Side-chain substitutions in a minibinder against a PPC domain-containing protein

Target sequence: MEYKRSGSDILVRLDKGDKIKECLTELAKAEQIQTGFVSGIGAVDQVELSYFLPEEQKYQTKKFEGSFEVLSLKGTLSIFDKKPHQHLHIILGQEDYSTIGGHLEEARVNITLELDIKVLVNLGVKRETDPDLNIQALKFQDVE

Starting sequence of the 64-residue minibinder: MYLSVIFDEKDRAKLSYQDDDGRVIRTEPLPGATIDDDDDEIYAKLSPADKKLLDKSGYTFSSV

Folding the sequences together gives this model.
């Protein structure tokens, strides 16, 4: 992983074998990021996706292996239980031009992946467990 | 300038001072404070100036 910062924006390159959430956790610690947006494009060869089942309050998870184009990677960086948290969704293009996607659990970079991180300051935002849904939801606190 | 409370790999509390772009200007130890302290206990250990900065900055307690 290599990155450069321009003001509140960070351009990141992940390399073959890098894991997306692992690298984002490392970056969030190194740059002391509390809140931000993530977007990216690139390629992955291993991906774990989930779908939330509201009635069961569980994620259903599935693993995929192959050659995938990252057509969309989007989400947020935040804090849950005083630790870095990433909430990411991904859309993957396949060789036949079909797509798969979902909630990203983790993926391994195949060739390269390029990320834009927008750091947000002074928001008073963290994640807490929603007692009704059992998910880590954003909680907005008053500031100023 | 903004202030965050962060915790290092040994769960010790530190004060992270950040500019308007979220760049870290400096980091200072908060002696005697750890991740096991609740938010009110950590807040009580801050100087009056740092309390004002934290109030302005919103709630931002995080780990390494």
């Amino acid at each position: 992983m290599e990155y450069k910062r321009s003001g509140s924006d960070i351009l990141v390159r992940l390399d073959k074998g890098d894991k997306i959430k692992e690298c984002l956790t490392e970056l969030a610690k190194a740059e002391q990021i509390q809140t931000g947006f993530v977007s990216g494009i690139g390629a992955v060869d291993q991906v774990e996706l989930s779908y939330f089942l509201p009635e069961e309050q569980k994620y259903q998870t599935k693993k995929f292996e192959g050659s995938f184009e990252v057509l969309s990677l989007k989400g947020t960086l935040s804090i849950f239980d005083k630790k870095p948290h990433q909430h990411l969704h991904i859309i993957l293009g396949q060789e036949d031009y079909s797509t798969i996607g979902g909630h990203l659990e983790e993926a391994r970079v195949n060739i390269t992946l390029e990320l834009d991180i927008k750091v947000l300051v002074n928001l008073g935002v963290k994640r807490e467990t929603d007692p009704d849904l059992n998910i880590q939801a954003l909680k907005f606190q008053d500031v100023e | 300038m903004y202030l965050s409370v962060i915790f290092d790999e040994k769960d010790r509390a530190k004060l992270s001072y950040q500019d308007d772009d979220g760049r870290v200007i400096r980091t200072e130890p908060l002696p005697g404070a750890t991740i096991d302290d609740d938010d009110d206990e950590i807040y009580a250990k801050l100087s009056p100036a740092d309390k004002k900065l934290l109030d302005k900055s919103g709630y931002t307690f995080s780990s390494v």

The site spans several target loops and their neighboring strands. The binder's first two strands meet target Gln32, Gln34, Lys82, Val121 and Asn122, a binder loop lies along target Arg5, Gly7 and Ser8, and binder Asp39 forms a salt bridge with target Lys82. All structures and binding effects described here come from computation, not experiment. Each variant is compared with the parent sequence, the leading design at that point, and every substitution is in the binder.

The first variant changes Ser62 to Met, which is predicted to improve binding greatly. This loop serine has no stable contact with the target, whereas methionine lies against target Ala28, Gln32, Ile33, Ile79 and Pro84. Its long, flexible, nonpolar side chain probably covers a largely hydrophobic patch that serine cannot reach. Binder Ser4 and Thr60 also gain hydrogen bonds to target Gln34, although hydrogen bonds elsewhere are lost. This variant becomes the parent sequence.

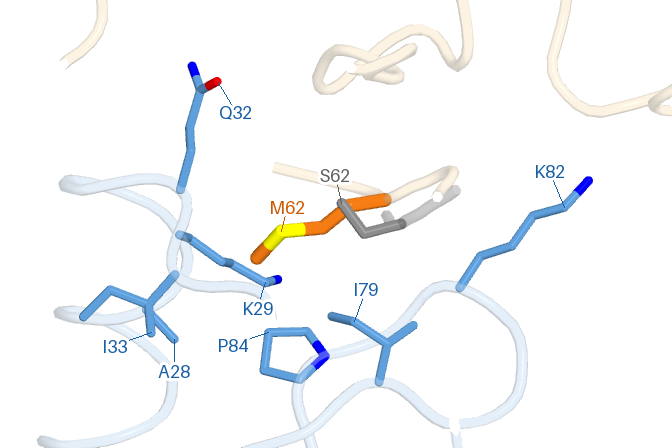
Ser62 to Met near target Ala28, Gln32, Ile33, Ile79 and Pro84, with the old side chain in gray, the new one in orange and target residues in blue. The close-ups each come from a single predicted structure, whose polar contacts are dashed; the discussion ignores those that don't recur across predictions.

Changing Tyr2 to His, Ser4 to Thr and Lys14 to Gln is predicted to be helpful. In the first strand, His2 keeps the packing against target Val121 and Asn122 and adds a hydrogen bond to Asn122. Thr4 preserves the hydrogen bond to target Gln34 and, with its extra methyl group, also packs there. Neither residue at position 14 makes a lasting contact. Elsewhere, binder Asp39 gains a salt bridge to target Lys126, and the second helix forms backbone hydrogen bonds with target Gly124 and Glu144. No single substitution can be credited, and all three enter the parent sequence.

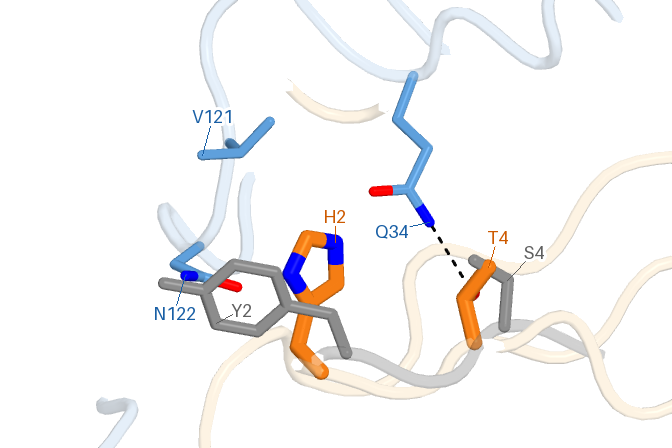
Tyr2 to His and Ser4 to Thr, with target Gln34, Val121 and Asn122.

With Asp39 to Glu, Met62 to Gln and Val64 to Glu, predicted binding is much weaker. Glu39, in the first helix, keeps the salt bridge to target Lys126 but not to Lys82. Gln62 loses the parent's packing on target Gln32 and Ile79, and Glu64 loses the terminal valine's contact with target Lys29. Making both nonpolar residues polar plausibly contributes, and the variant is dropped.

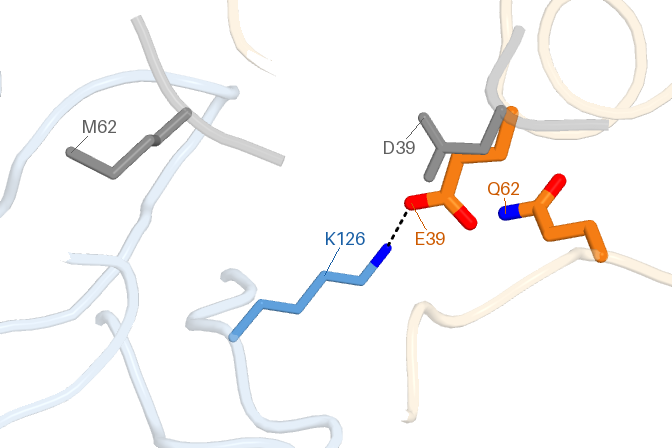
Met62 to Gln and Asp39 to Glu, with target Lys126 and the old binder superimposed on the new pose.

His2 to Arg, Asp21 to Ser and Met62 to Arg together are predicted to be very harmful. Arg2 retains only packing on target Asn122, while Ser21 reproduces the aspartate's loop contacts with target Arg5, Gly7 and Ser8. Arg62 trades side-chain packing for a backbone hydrogen bond with target Lys82. The binder shifts, and its Asp39 loses its salt bridges. Added positive charge may suit this lysine-bearing surface poorly. The parent sequence stays.

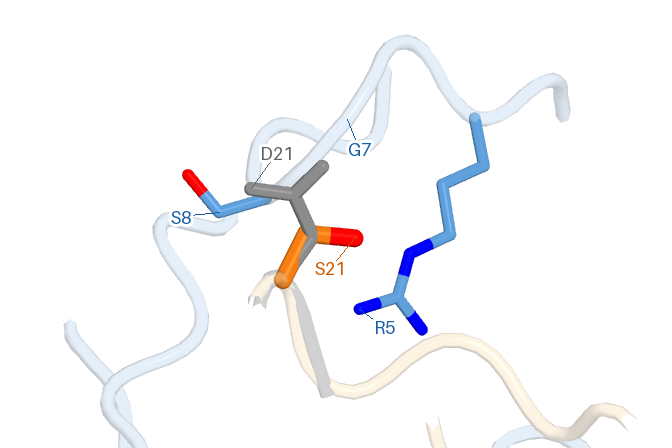
Asp21 to Ser beside target Arg5, Gly7 and Ser8.

The combination of Phe7 to His, Ser16 to Gln and Lys56 to Gln is predicted to impair binding severely. No reliable binding arrangement emerges, so the new contacts are unknown. In the parent sequence, which is kept, Phe7 rests on target Lys82 and Ser16 hydrogen-bonds to target Gln32 from the second strand. Lys56, in the second helix, only grazes the target.

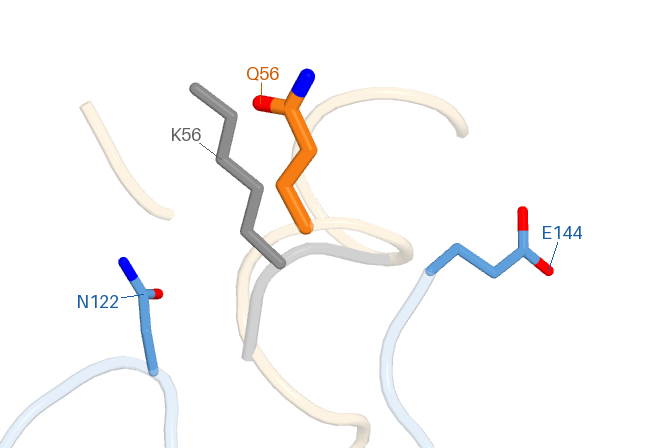
Lys56 to Gln near target Asn122 and Glu144.

Replacing His2 with Tyr, Thr60 with Leu and Ser63 with Val gives far weaker predicted binding. Tyr2 lacks the hydrogen bond to target Asn122. In the terminal loop, Thr60 hydrogen-bonds to target Gln34 and the Val125 backbone and packs on Gln34 and Ile79; leucine, which has no hydroxyl, only packs on Gln34 and Lys126. Val63 adds packing on target Lys82 and Lys83, but this apparently cannot offset the losses. None is adopted.

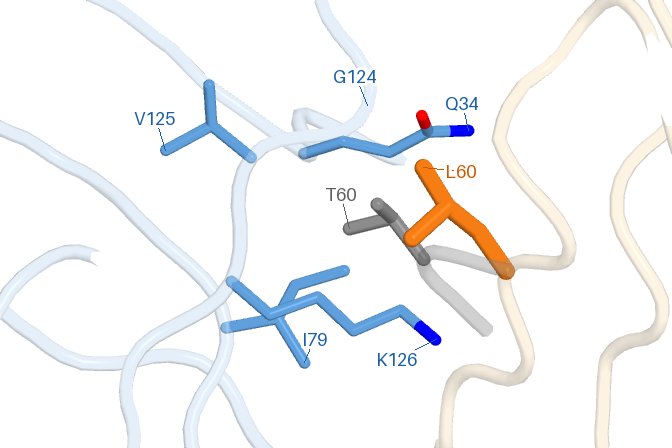
Thr60 to Leu among target Gln34, Ile79, Val125 and Lys126.

Met62 to Val alone is predicted to be strongly harmful. Valine gives up the packing on target Gln32 and Ile79 and merely brushes Lys82 and Pro84. Hydrophobic character is therefore unlikely to suffice here: the short, branched side chain seems to lack the necessary reach. Methionine is retained.

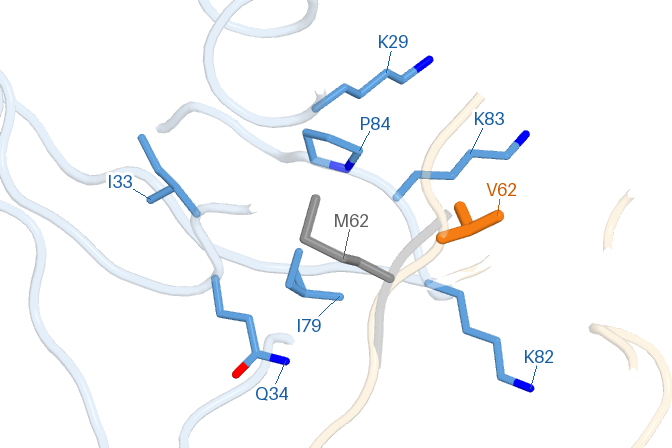
Met62 to Val, with target Ile33, Ile79, Lys82 and Pro84.

Arg23 to Lys is predicted to be harmless, though it brings no gain. The loop arginine packs on target Arg5 and hydrogen-bonds to its backbone, but also places like charges close together. Lysine makes only marginal contact, so lost attraction and relieved repulsion may cancel. The parent sequence keeps Arg23.

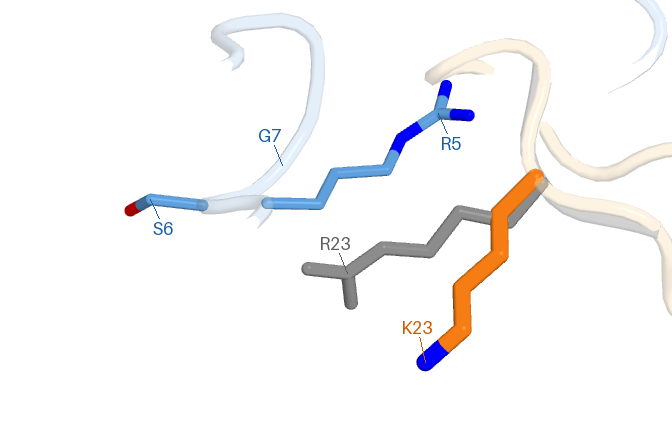
Arg23 to Lys beside target Arg5, Ser6 and Gly7.

Shortening Val24 to Ala leaves predicted binding about the same. This loop position loses most of its contact with target Gln32, while binder Gln18 gains a hydrogen bond to that residue. The valine's packing appears dispensable or readily compensated, but with no advantage the substitution is not carried forward.

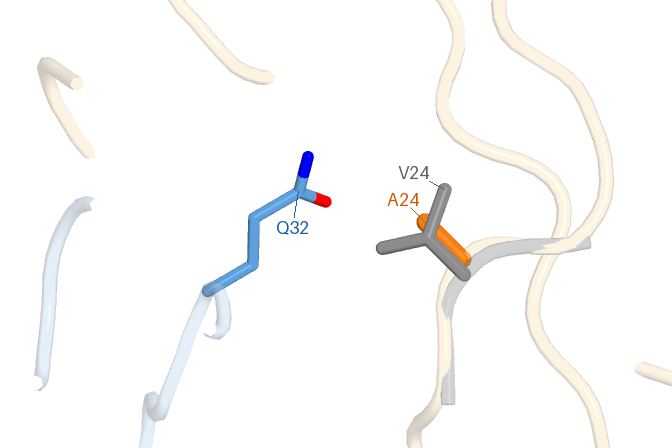
Val24 to Ala next to target Gln32.

A variant with His2 to Tyr, Ile6 to Val and Asp39 to Glu is predicted to impair binding. Tyr2 packs on target Val121 and Asn122 without the hydrogen bond, and Val6 still packs on target Gln32. Glu39 forms no salt bridge despite its unchanged charge, suggesting that side-chain length matters. Binder Asp55, Ser57 and Tyr59 also lose their backbone hydrogen bonds to the target. The variant is set aside.

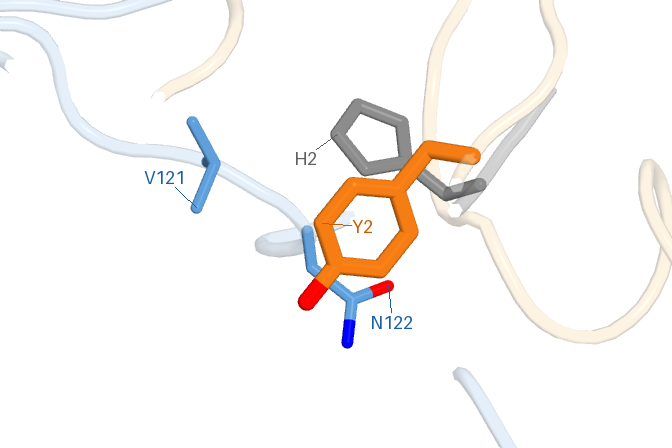
His2 to Tyr with target Val121 and Asn122.

When Ile6 changes to Leu, predicted binding is much weaker. Both isomers pack on target Gln32, and the contacts do not explain the difference. One possibility is that isoleucine, branched close to the backbone, better supports the first strand. Ile6 remains.

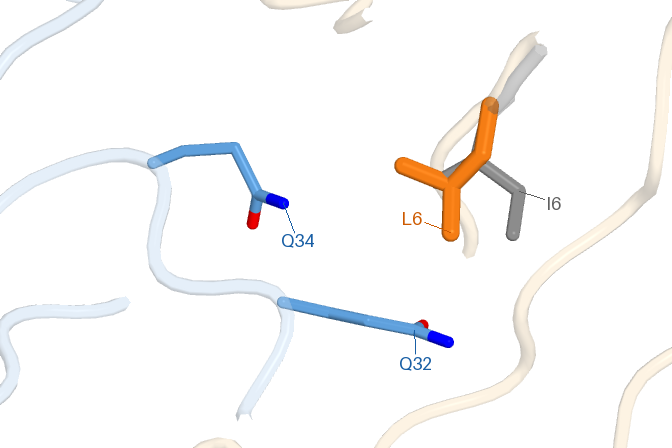
Ile6 to Leu beside target Gln32 and Gln34.

His2 to Leu, Met62 to Asn and Val64 to Trp are jointly predicted to be highly harmful. Leu2 contacts target Val121 but loses Asn122, and the short, polar Asn62 finds no stable partner. The binder moves, with Trp64 lying on target Phe140 and Gln141 instead of Lys29. This new aromatic contact apparently does not replace what is lost, and the parent sequence stands.

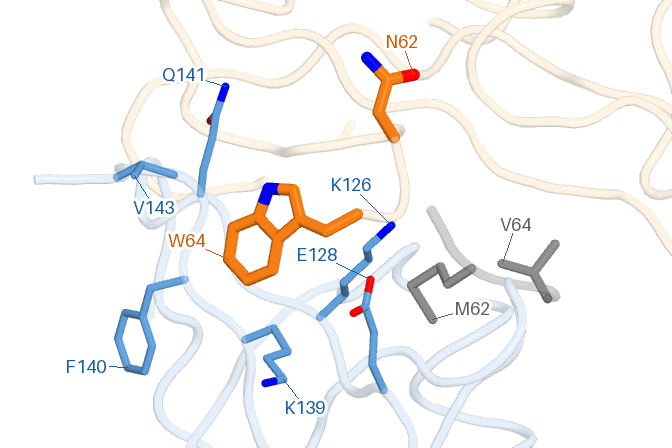
Met62 to Asn and Val64 to Trp, with target Lys126, Phe140 and Gln141 and the old binder superimposed on the new pose.

Substituting Arg23 with Gln, Asp39 with Thr and Asp55 with Gln is predicted to impair binding sharply. Gln23 still packs on target Arg5 but loses the hydrogen bond. Neutral Thr39 cannot form salt bridges with target Lys82 and Lys126, and Gln55 loses the backbone hydrogen bond to target Glu144 as the binder repositions. Lost charge pairing is a plausible contributor, though it is not isolated. The variant is discarded.

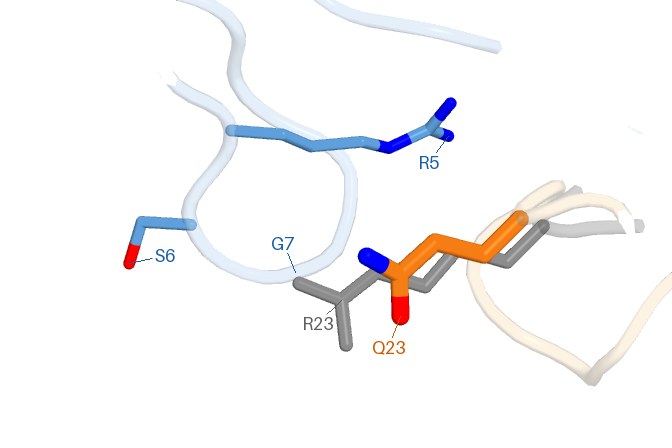
Arg23 to Gln near target Arg5, Ser6 and Gly7.

For His2 to Tyr, Gly22 to Trp and Arg23 to Tyr, predicted binding is far weaker. The complex cannot be modelled with confidence. In the parent sequence, Gly22 lightly touches target Arg5, Glu31 and Val121, so adjacent bulky rings might crowd this loop or distort its turn. These substitutions are not kept.

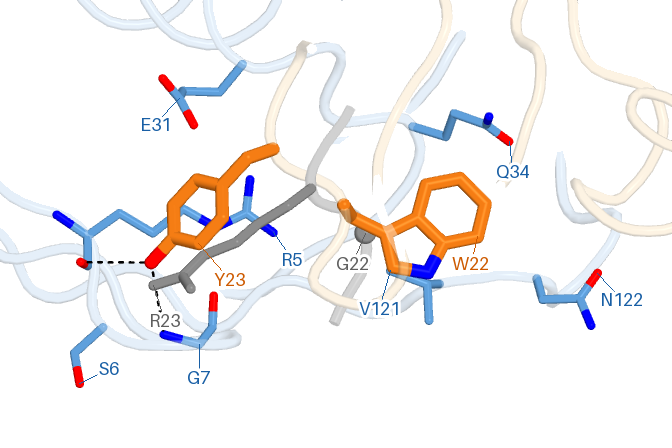
Arg23 to Tyr and Gly22 to Trp, with target Arg5, Glu31, Val121 and Asn122.

Phe7 to Thr on its own is predicted to be very harmful. The aromatic ring packs against target Lys82, whereas the small threonine makes no persistent contact. Binder Asp39 also loses its salt bridge to Lys82, suggesting that the ring helps position the lysine. Phe7 is retained.

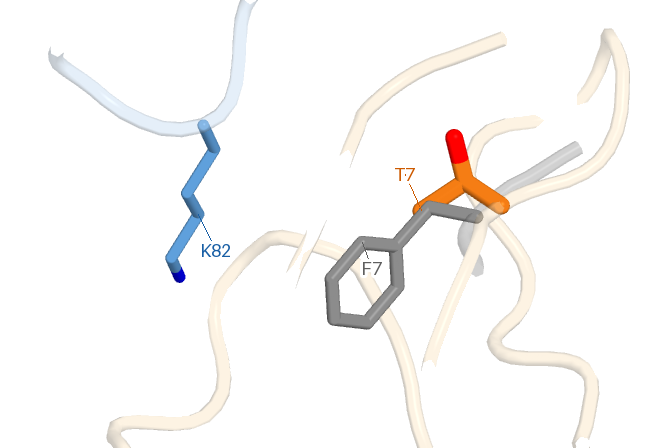
Phe7 to Thr beside target Lys82.

Ser16 to Ala, Asp21 to Asn and Met62 to Tyr together give much weaker predicted binding. The binder's placement is too uncertain to assign contacts. Alanine cannot supply the serine's hydrogen bond to target Gln32, asparagine removes a negative charge near target Arg5, and a rigid tyrosine may not fit where methionine does. The parent sequence is unchanged.

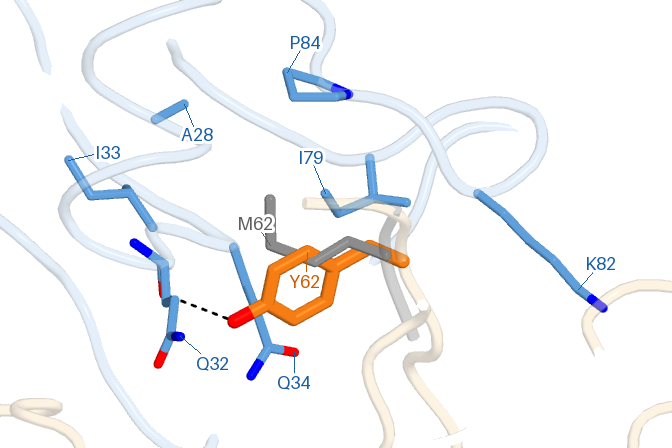
Met62 to Tyr among target Ala28, Gln32, Ile33, Ile79 and Pro84.

The best design overall carries Ser62 to Met, Tyr2 to His, Ser4 to Thr and Lys14 to Gln. Its interface is confidently modelled, and its predicted binding is much stronger than that of the starting design.

Final sequence: MHLTVIFDEKDRAQLSYQDDDGRVIRTEPLPGATIDDDDDEIYAKLSPADKKLLDKSGYTFMSV

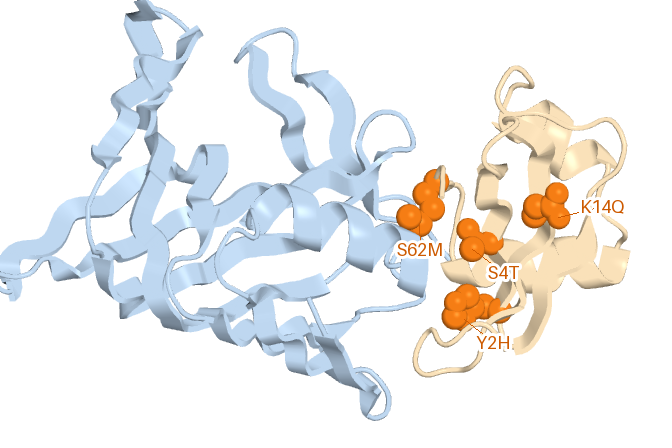
The whole final complex, with the target in pale blue, the binder in pale orange and side chains that differ from the start as orange spheres.

Against this target, the predictions most clearly favor a long, flexible, nonpolar methionine at binder position 62, reaching target Gln32 and Ile79, an aromatic phenylalanine at 7 against target Lys82, and isoleucine rather than leucine at 6. With support only from combined substitutions, they also favor hydrogen-bonding side chains: histidine at 2 for target Asn122, threonine at 4 and 60 near target Gln34, and serine at 16 for target Gln32. The same caution applies to the short, acidic Asp39 that pairs with target Lys82 and Lys126. Binder positions 23 and 24 tolerate lysine and alanine, respectively. The predictions argue against short or polar residues at 62 and a small one at 7, and more tentatively against lengthening or neutralizing Asp39 or placing bulky rings at 22 and 23.